# Redesigning a minibinder for hemerythrin, side chain by side chain

The starting design is a 72-residue minibinder with three helices, and it has no reliably predicted position on its target, a hemerythrin from Burkholderiales. All the structures and outcomes described here come from computation, and none from experiment.

Target: MTAPATTGQIHWADTFLLGHEEMDDVHHEFVTLLGQLQGAPQAELAARLDALAVHTRTHFEMENKWMLETDFPPRDCHIDEHAAVLKSIDEVRARVALDDYADVASLAAALADWFPGHADYLDSALAQWMCKRRFGGKPVVVRRGLDLS

Starting design: SREKEFKKLVKKLEEKGVDEDIIEEFEERFEELEDAMEEVANDNSVTARIERAIIKRKMFEILDEMQNLLNQ

Co-folded model of the target and the binder:
Amino acid sequence: MTAPATTGQIHWADTFLLGHEEMDDVHHEFVTLLGQLQGAPQAELAARLDALAVHTRTHFEMENKWMLETDFPPRDCHIDEHAAVLKSIDEVRARVALDDYADVASLAAALADWFPGHADYLDSALAQWMCKRRFGGKPVVVRRGLDLS
Amino acid sequence: SREKEFKKLVKKLEEKGVDEDIIEEFEERFEELEDAMEEVANDNSVTARIERAIIKRKMFEILDEMQNLLNQ
């Protein structure tokens, strides 16, 4: 059992890669902006939160478009989660607009805890779906089903 | 409700004759999510709202897995 170093900032790592170039690019930017928000002094919080919020909206709109255009079967729950996350971000932005920064660090930590799971399950399924349609069902190298231990 | 749908799917898997160990694994996973949800139910923080969204997504993944198994 190992305690990680306490940096307080999320960092991009290759474990975030899903294998869909455009999605990996927007995820990289999301993680970058989130880390910048976590490290920002109070004077920069409003600008950093705005940058994160704008990128997140664009990011979710692009994924939502892909899901709708391709009739991705689990799209409804995925899109609803995007909307709920944006709403939470906007609630904190509304407080910041009134010079109340109390929830900014909590929001950033919550998004850092939330994003890997969202990416690994929901966006991974979307990435696989998009790649399958692009390659026409190309065979994937898999371990044989006879990997009996 | 997700709990109601989970119980409905367990009954359907049992009626189909699915291996008891497979059904028990679904029940254990879903119960863990219910426990996690209870732990954050009274927390009104931004963090708790996002955690509840994560838990809800994982519960939906379990229901989808069960449905896929029924559709075989």

## Round 1: F60H

The F60H change is predicted to be neutral for binding. Histidine puts a smaller, more polar ring on the binder's third helix, but neither version settles on the target, so we learn little about the position. Phe60 stays.

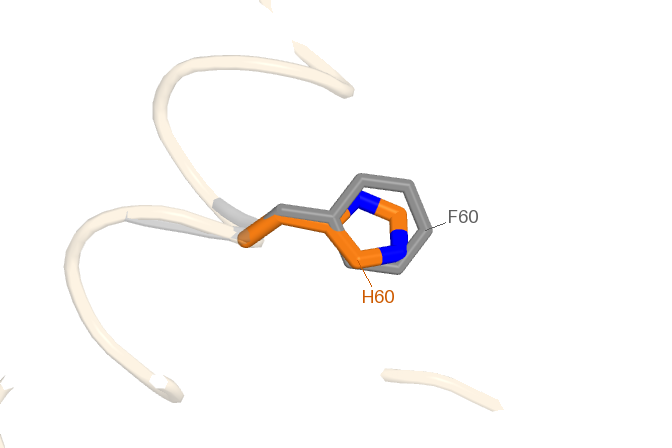
F60H, with no target residue near enough to draw; in the close-ups, old side chains are gray, new ones orange and target residues blue. In every panel, a dashed line is a polar contact in that particular model; only those that persist from model to model count as bonds in the text.

## Round 2: I54Q

In silico, the I54Q variant's affinity improves greatly over the running best. The binder now has a well-defined pose, in which Gln54, on helix 3, hydrogen-bonds to the target's Asp113 and rests against its Trp114. An acid beside an aromatic ring plausibly suits a side chain with a nonpolar stem and a polar tip, and isoleucine has no such tip. I54Q is carried forward.

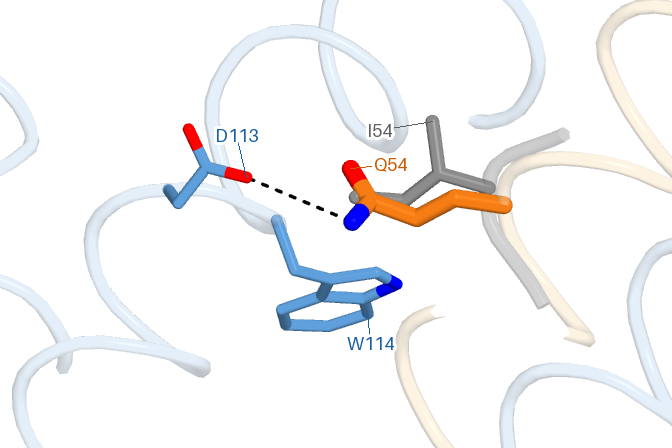
I54Q with the target's Asp113 and Trp114.

## Round 3: E61D

With E61D, predicted binding weakens. Glu61, further along helix 3, lies against the target's Tyr121. Asp61 loses that contact, and the binder's Arg57 also comes off the ring. The charge is unchanged, so the likely cause is the missing methylene, which leaves less reach and less nonpolar surface. The replacement is dropped.

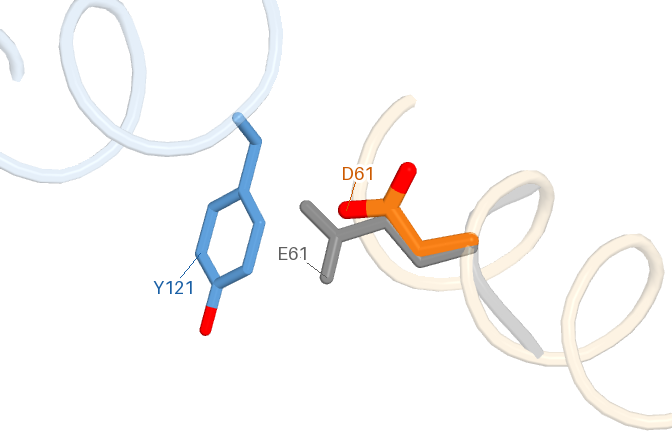
E61D with the target's Tyr121.

## Round 4: R57N

The computed result for R57N is much weaker binding. Arg57 stretches from helix 3 across the target's Glu81, Gly117, Tyr121 and Leu122, making a salt bridge with Glu81 and a hydrogen bond to the Gly117 backbone.

Asn57 manages only a hydrogen bond to Glu81 and some contact with Gly117, and a new touch between the binder's Ala53 and Glu81 does not compensate. The site seems to need arginine's length and charge, so Arg57 stays.

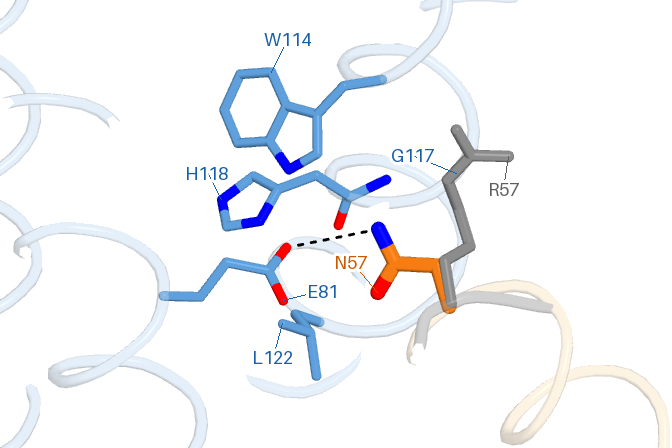
R57N with the target's Glu81, Trp114, Gly117, His118 and Leu122.

## Round 5: E61R

The E61R change is predicted to help binding. Both side chains lean on the target's Tyr121, so the contacts alone do not explain the gain. Arginine's long stem and flat, positive tip often pair well with aromatic rings, which may matter here. This design becomes the running best.

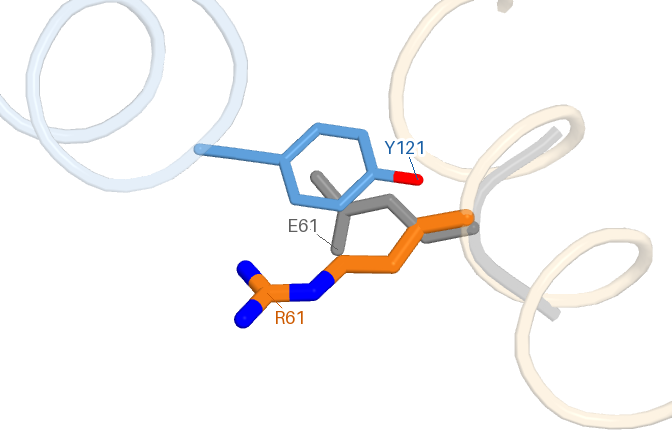
E61R with the target's Tyr121.

## Round 6: E32D + V46A + Q54K + I62V

In silico, this variant's affinity improves over the running best. By this stage Gln54 shows only its contact with the target's Trp114; Lys54 keeps that and adds a salt bridge to Asp113. Near the start of helix 3, Ala46 gives up valine's contacts with the target's Glu91 and Val92 but still touches Ser88 and hydrogen-bonds to it through the backbone.

Binder positions 32, on helix 2, and 62, on helix 3, have no lasting target contact before or after. The salt bridge is an appealing explanation, but no replacement is tested alone. All four are carried forward.

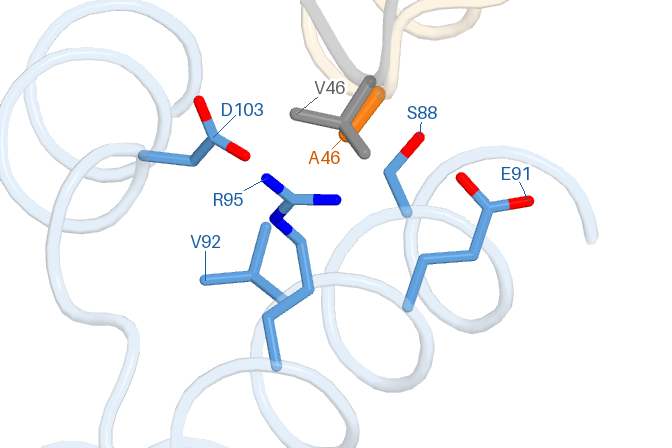
V46A with the target's Ser88, Glu91, Val92, Arg95 and Asp103.

## Round 7: A46L + R49Q + A53I + L63D

With these replacements, predicted binding weakens sharply, and the binder no longer has a dependable pose. In the running best, Arg49 lies along the target's Ala84 and the like-charged Lys87, hydrogen-bonds to Ser88 and forms a salt bridge with Glu91, which glutamine cannot do.

Leu46 and Ile53 add bulk where alanines sat near the target, and Asp63 puts a charge at a hydrophobic position outside the interface. Any of these could contribute, and none is kept.

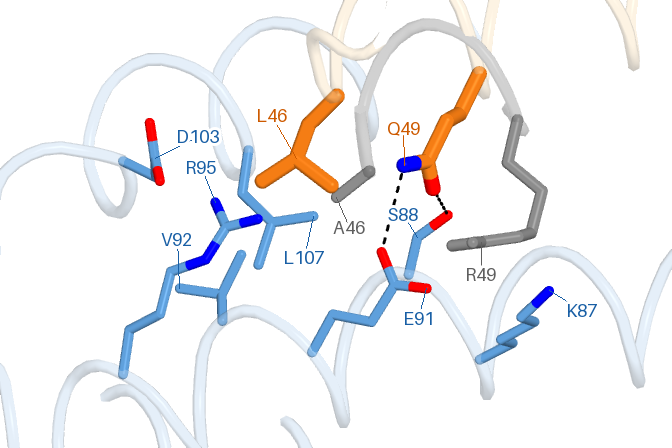
A46L + R49Q with target residues including Lys87, Ser88, Glu91 and Val92.

## Round 8: L63M

For L63M, computed binding is essentially unaltered. Neither side chain at this helix 3 position makes steady contact with the target, and both are hydrophobic and similar in size. Leu63 stays.

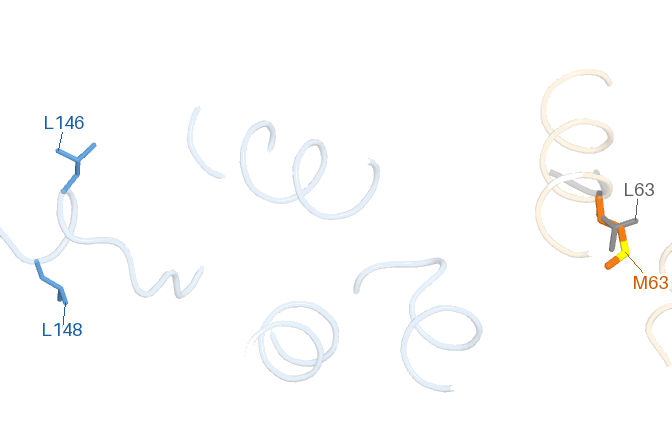
L63M with the target's Leu146 and Leu148.

## Round 9: T47A

The T47A change is expected to be neutral for binding. Thr47, early in helix 3, touches the target's Ser106 and Ala110, while Ala47 reaches only Ser106. Elsewhere, the binder's Ile50 picks up the target's Val85, Arg57 gains a hydrogen bond to the Trp114 backbone, and Phe60 leaves Tyr121. These shifts may roughly cancel, and the running best keeps Thr47.

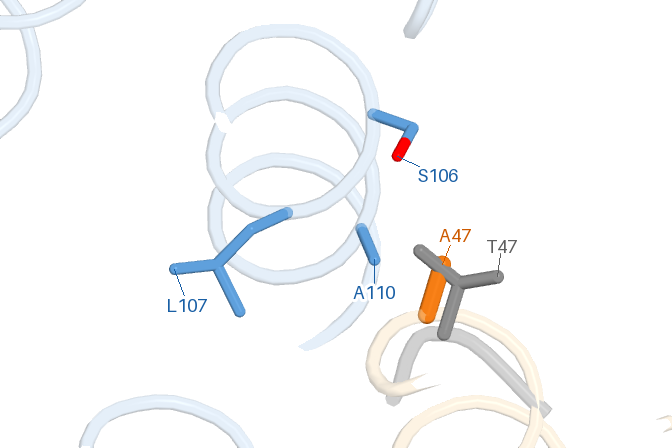
T47A with the target's Ser106, Leu107 and Ala110.

## Round 10: E5Y + R49L + E51R + R57N

In silico, this variant's affinity declines steeply relative to the running best. Leu49 still meets the target's Ala84 and Lys87 but cannot bond to Ser88 or Glu91. Asn57 retains only Tyr121 from arginine's broad patch. The binder's Ala46 and Lys54 also lose their packing against Ser88 and Trp114, respectively.

E51R removes a negative charge near the target's Asp113 without forming a contact, and position 5, on helix 1, stays clear of the interface. R57N was very costly alone, making it a likely contributor. The set is dropped.

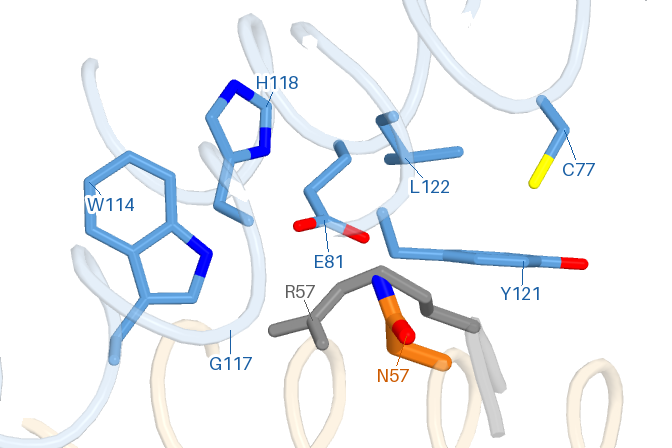
R57N with target residues including Glu81, Gly117, His118, Tyr121 and Leu122.

## Round 11: E5L + R57V + R61I + D64S

With this set, modelled binding weakens greatly. Val57 touches only the target's Gly117 and has no way to pair with Glu81. Ile61 still meets Tyr121, but Ser64 loses the hydrogen bond that Asp64 makes to that tyrosine, and the binder's Phe60 slips off the target's Cys77. Leu5 makes no lasting contact.

New contacts from the binder's Ala53 to Glu81 and Lys54 to Asp113 do not make up the difference. Shortening residue 57 is again a suspect, though not isolated here. Nothing is kept.

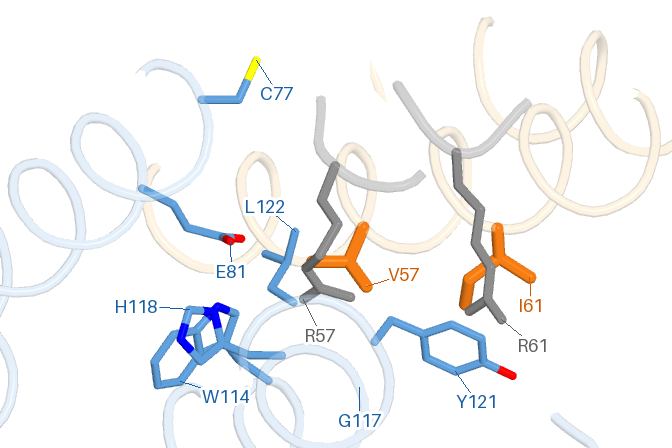
R57V + R61I with target residues including Cys77, Glu81, Gly117 and Tyr121.

## Round 12: T47E + R61P + D64N + Q67H

This combination is computed to bind much more weakly. Glu47 trades threonine's packing on the target's Ser106 and Ala110 for a hydrogen bond to Ser106. Pro61 still touches Tyr121, but the binder's Phe60 and residue 64 both lose their hold on it.

Asn64 instead meets the target's Leu146, and His67 reaches Arg144 and Gly145, where Gln67 had no partner. Proline lacks the backbone NH that a helix relies on, so it may distort helix 3 despite these new contacts. The running best stands.

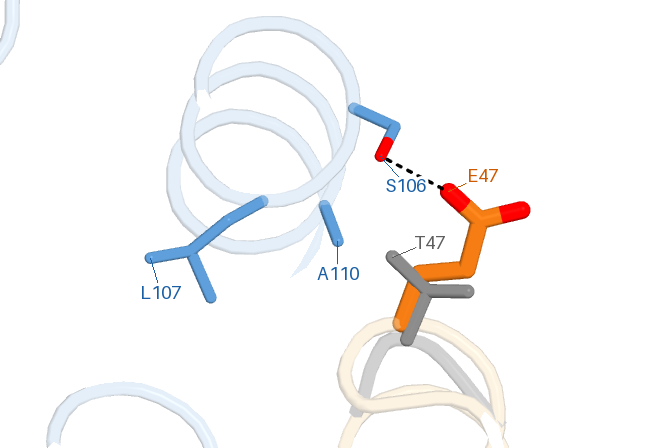
T47E with the target's Ser106, Leu107 and Ala110.

## Round 13: A53F + F60M + D64K + N68Q

These changes are predicted to hurt binding badly. Phe60 covers the target's Pro74, Cys77 and Tyr121, whereas Met60 keeps only Tyr121. Lys64 loses the hydrogen bond to that tyrosine, and position 68 remains without a partner.

Phe53 presses on the target's Glu81 and Ala84, which alanine only grazed, while the binder's Arg57 loses packing against Glu81 and His118. The large ring may crowd the arginine. The binder's Glu51 moves away from the like-charged Asp113, but that is no rescue, and the set is discarded.

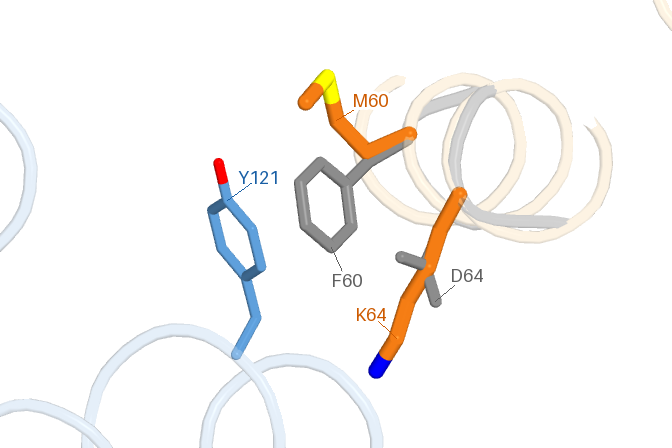
F60M + D64K with the target's Tyr121.

## Round 14: E39K

In silico, the E39K variant's affinity is on par with the running best. Position 39, on helix 2, has no persistent contact with the target in either form, which probably explains why reversing its charge matters so little. Glu39 stays.

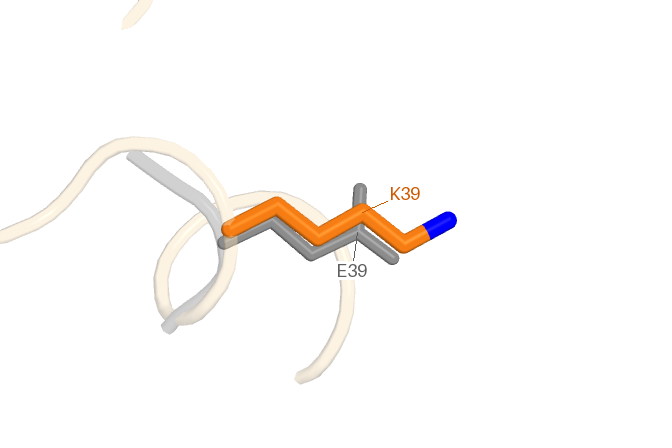
E39K, with no target residue close enough to show.

## Round 15: A46V + A53V + R61E + Q67E

With these replacements, predicted binding weakens. Val46 regains the target's Glu91 and Val92, Val53 packs against Glu81 and Ala84, Glu61 still touches Tyr121, and Glu67 finds no partner. More contact does not yield a better design here. R61E undoes the favorable change of round 5 and may account for some of the decline. None is carried forward.

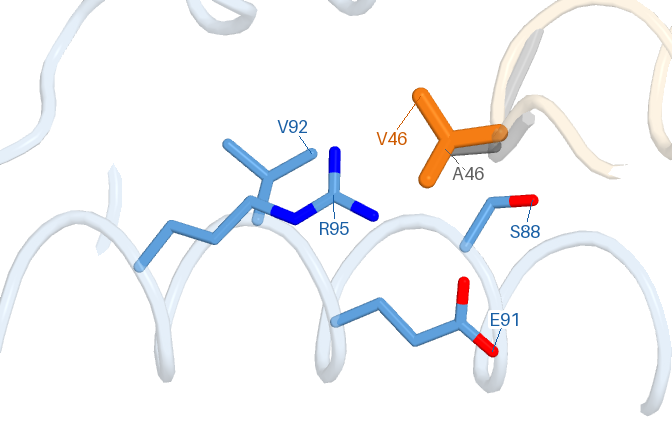
A46V with the target's Ser88, Glu91, Val92 and Arg95.

## Round 16: L70I

For L70I, computed binding is about the same. This swap between hydrophobic isomers lies near the end of helix 3, where neither engages the target. Leu70 stays.

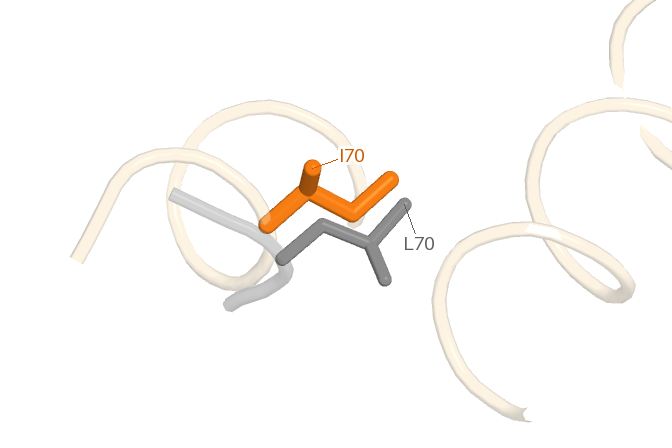
L70I, with no target residue within drawing range.

## What this target wants

The best design overall comes from round 6 and differs from the start by E32D + V46A + I54K + E61R + I62V. It has a confidently modelled interface and is predicted to bind far better than the starting design.

Final design: SREKEFKKLVKKLEEKGVDEDIIEEFEERFEDLEDAMEEVANDNSATARIERAKIKRKMFRVLDEMQNLLNQ

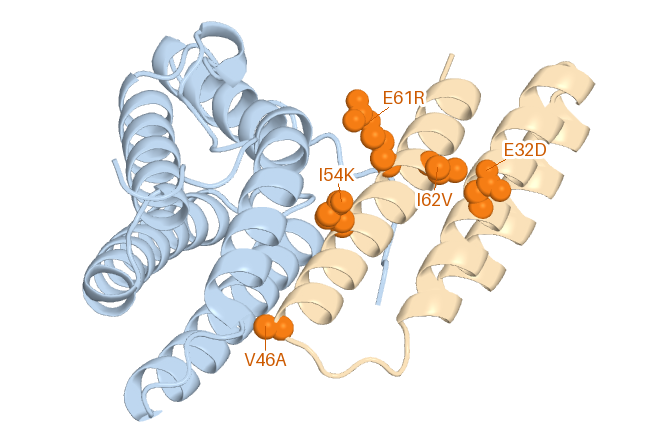
The whole final complex, with the target pale blue, the binder pale orange and side chains that differ from the start as orange spheres.

The predictions favor a binder that lays helix 3 along the target's helices, with long, positive side chains meeting the acids there. Arg57 has the clearest support, pairing with the target's Glu81 and spanning Gly117, His118, Tyr121 and Leu122. Position 54 prefers a nonpolar stem with a polar tip, glutamine or lysine, for the target's Trp114 and Asp113. Arg49 pairs with Glu91, though it was only ever replaced alongside other residues.

Around the target's Tyr121, the favored arrangement is an aromatic Phe60, arginine rather than an acid at 61, and Asp64 as a hydrogen-bond partner. The binder's Ile50, never varied, supplies hydrophobic packing against the target's Ala110, Leu111 and Trp114, and position 47 accepts threonine or alanine.

The predictions argue against shortening Arg57, or having isoleucine at 54 or aspartate at 61. More tentatively, since the evidence comes from combined replacements, they favor keeping 46 and 53 small and proline out of helix 3. Single swaps away from the interface, at 39, 63 and 70, offer no predicted gain.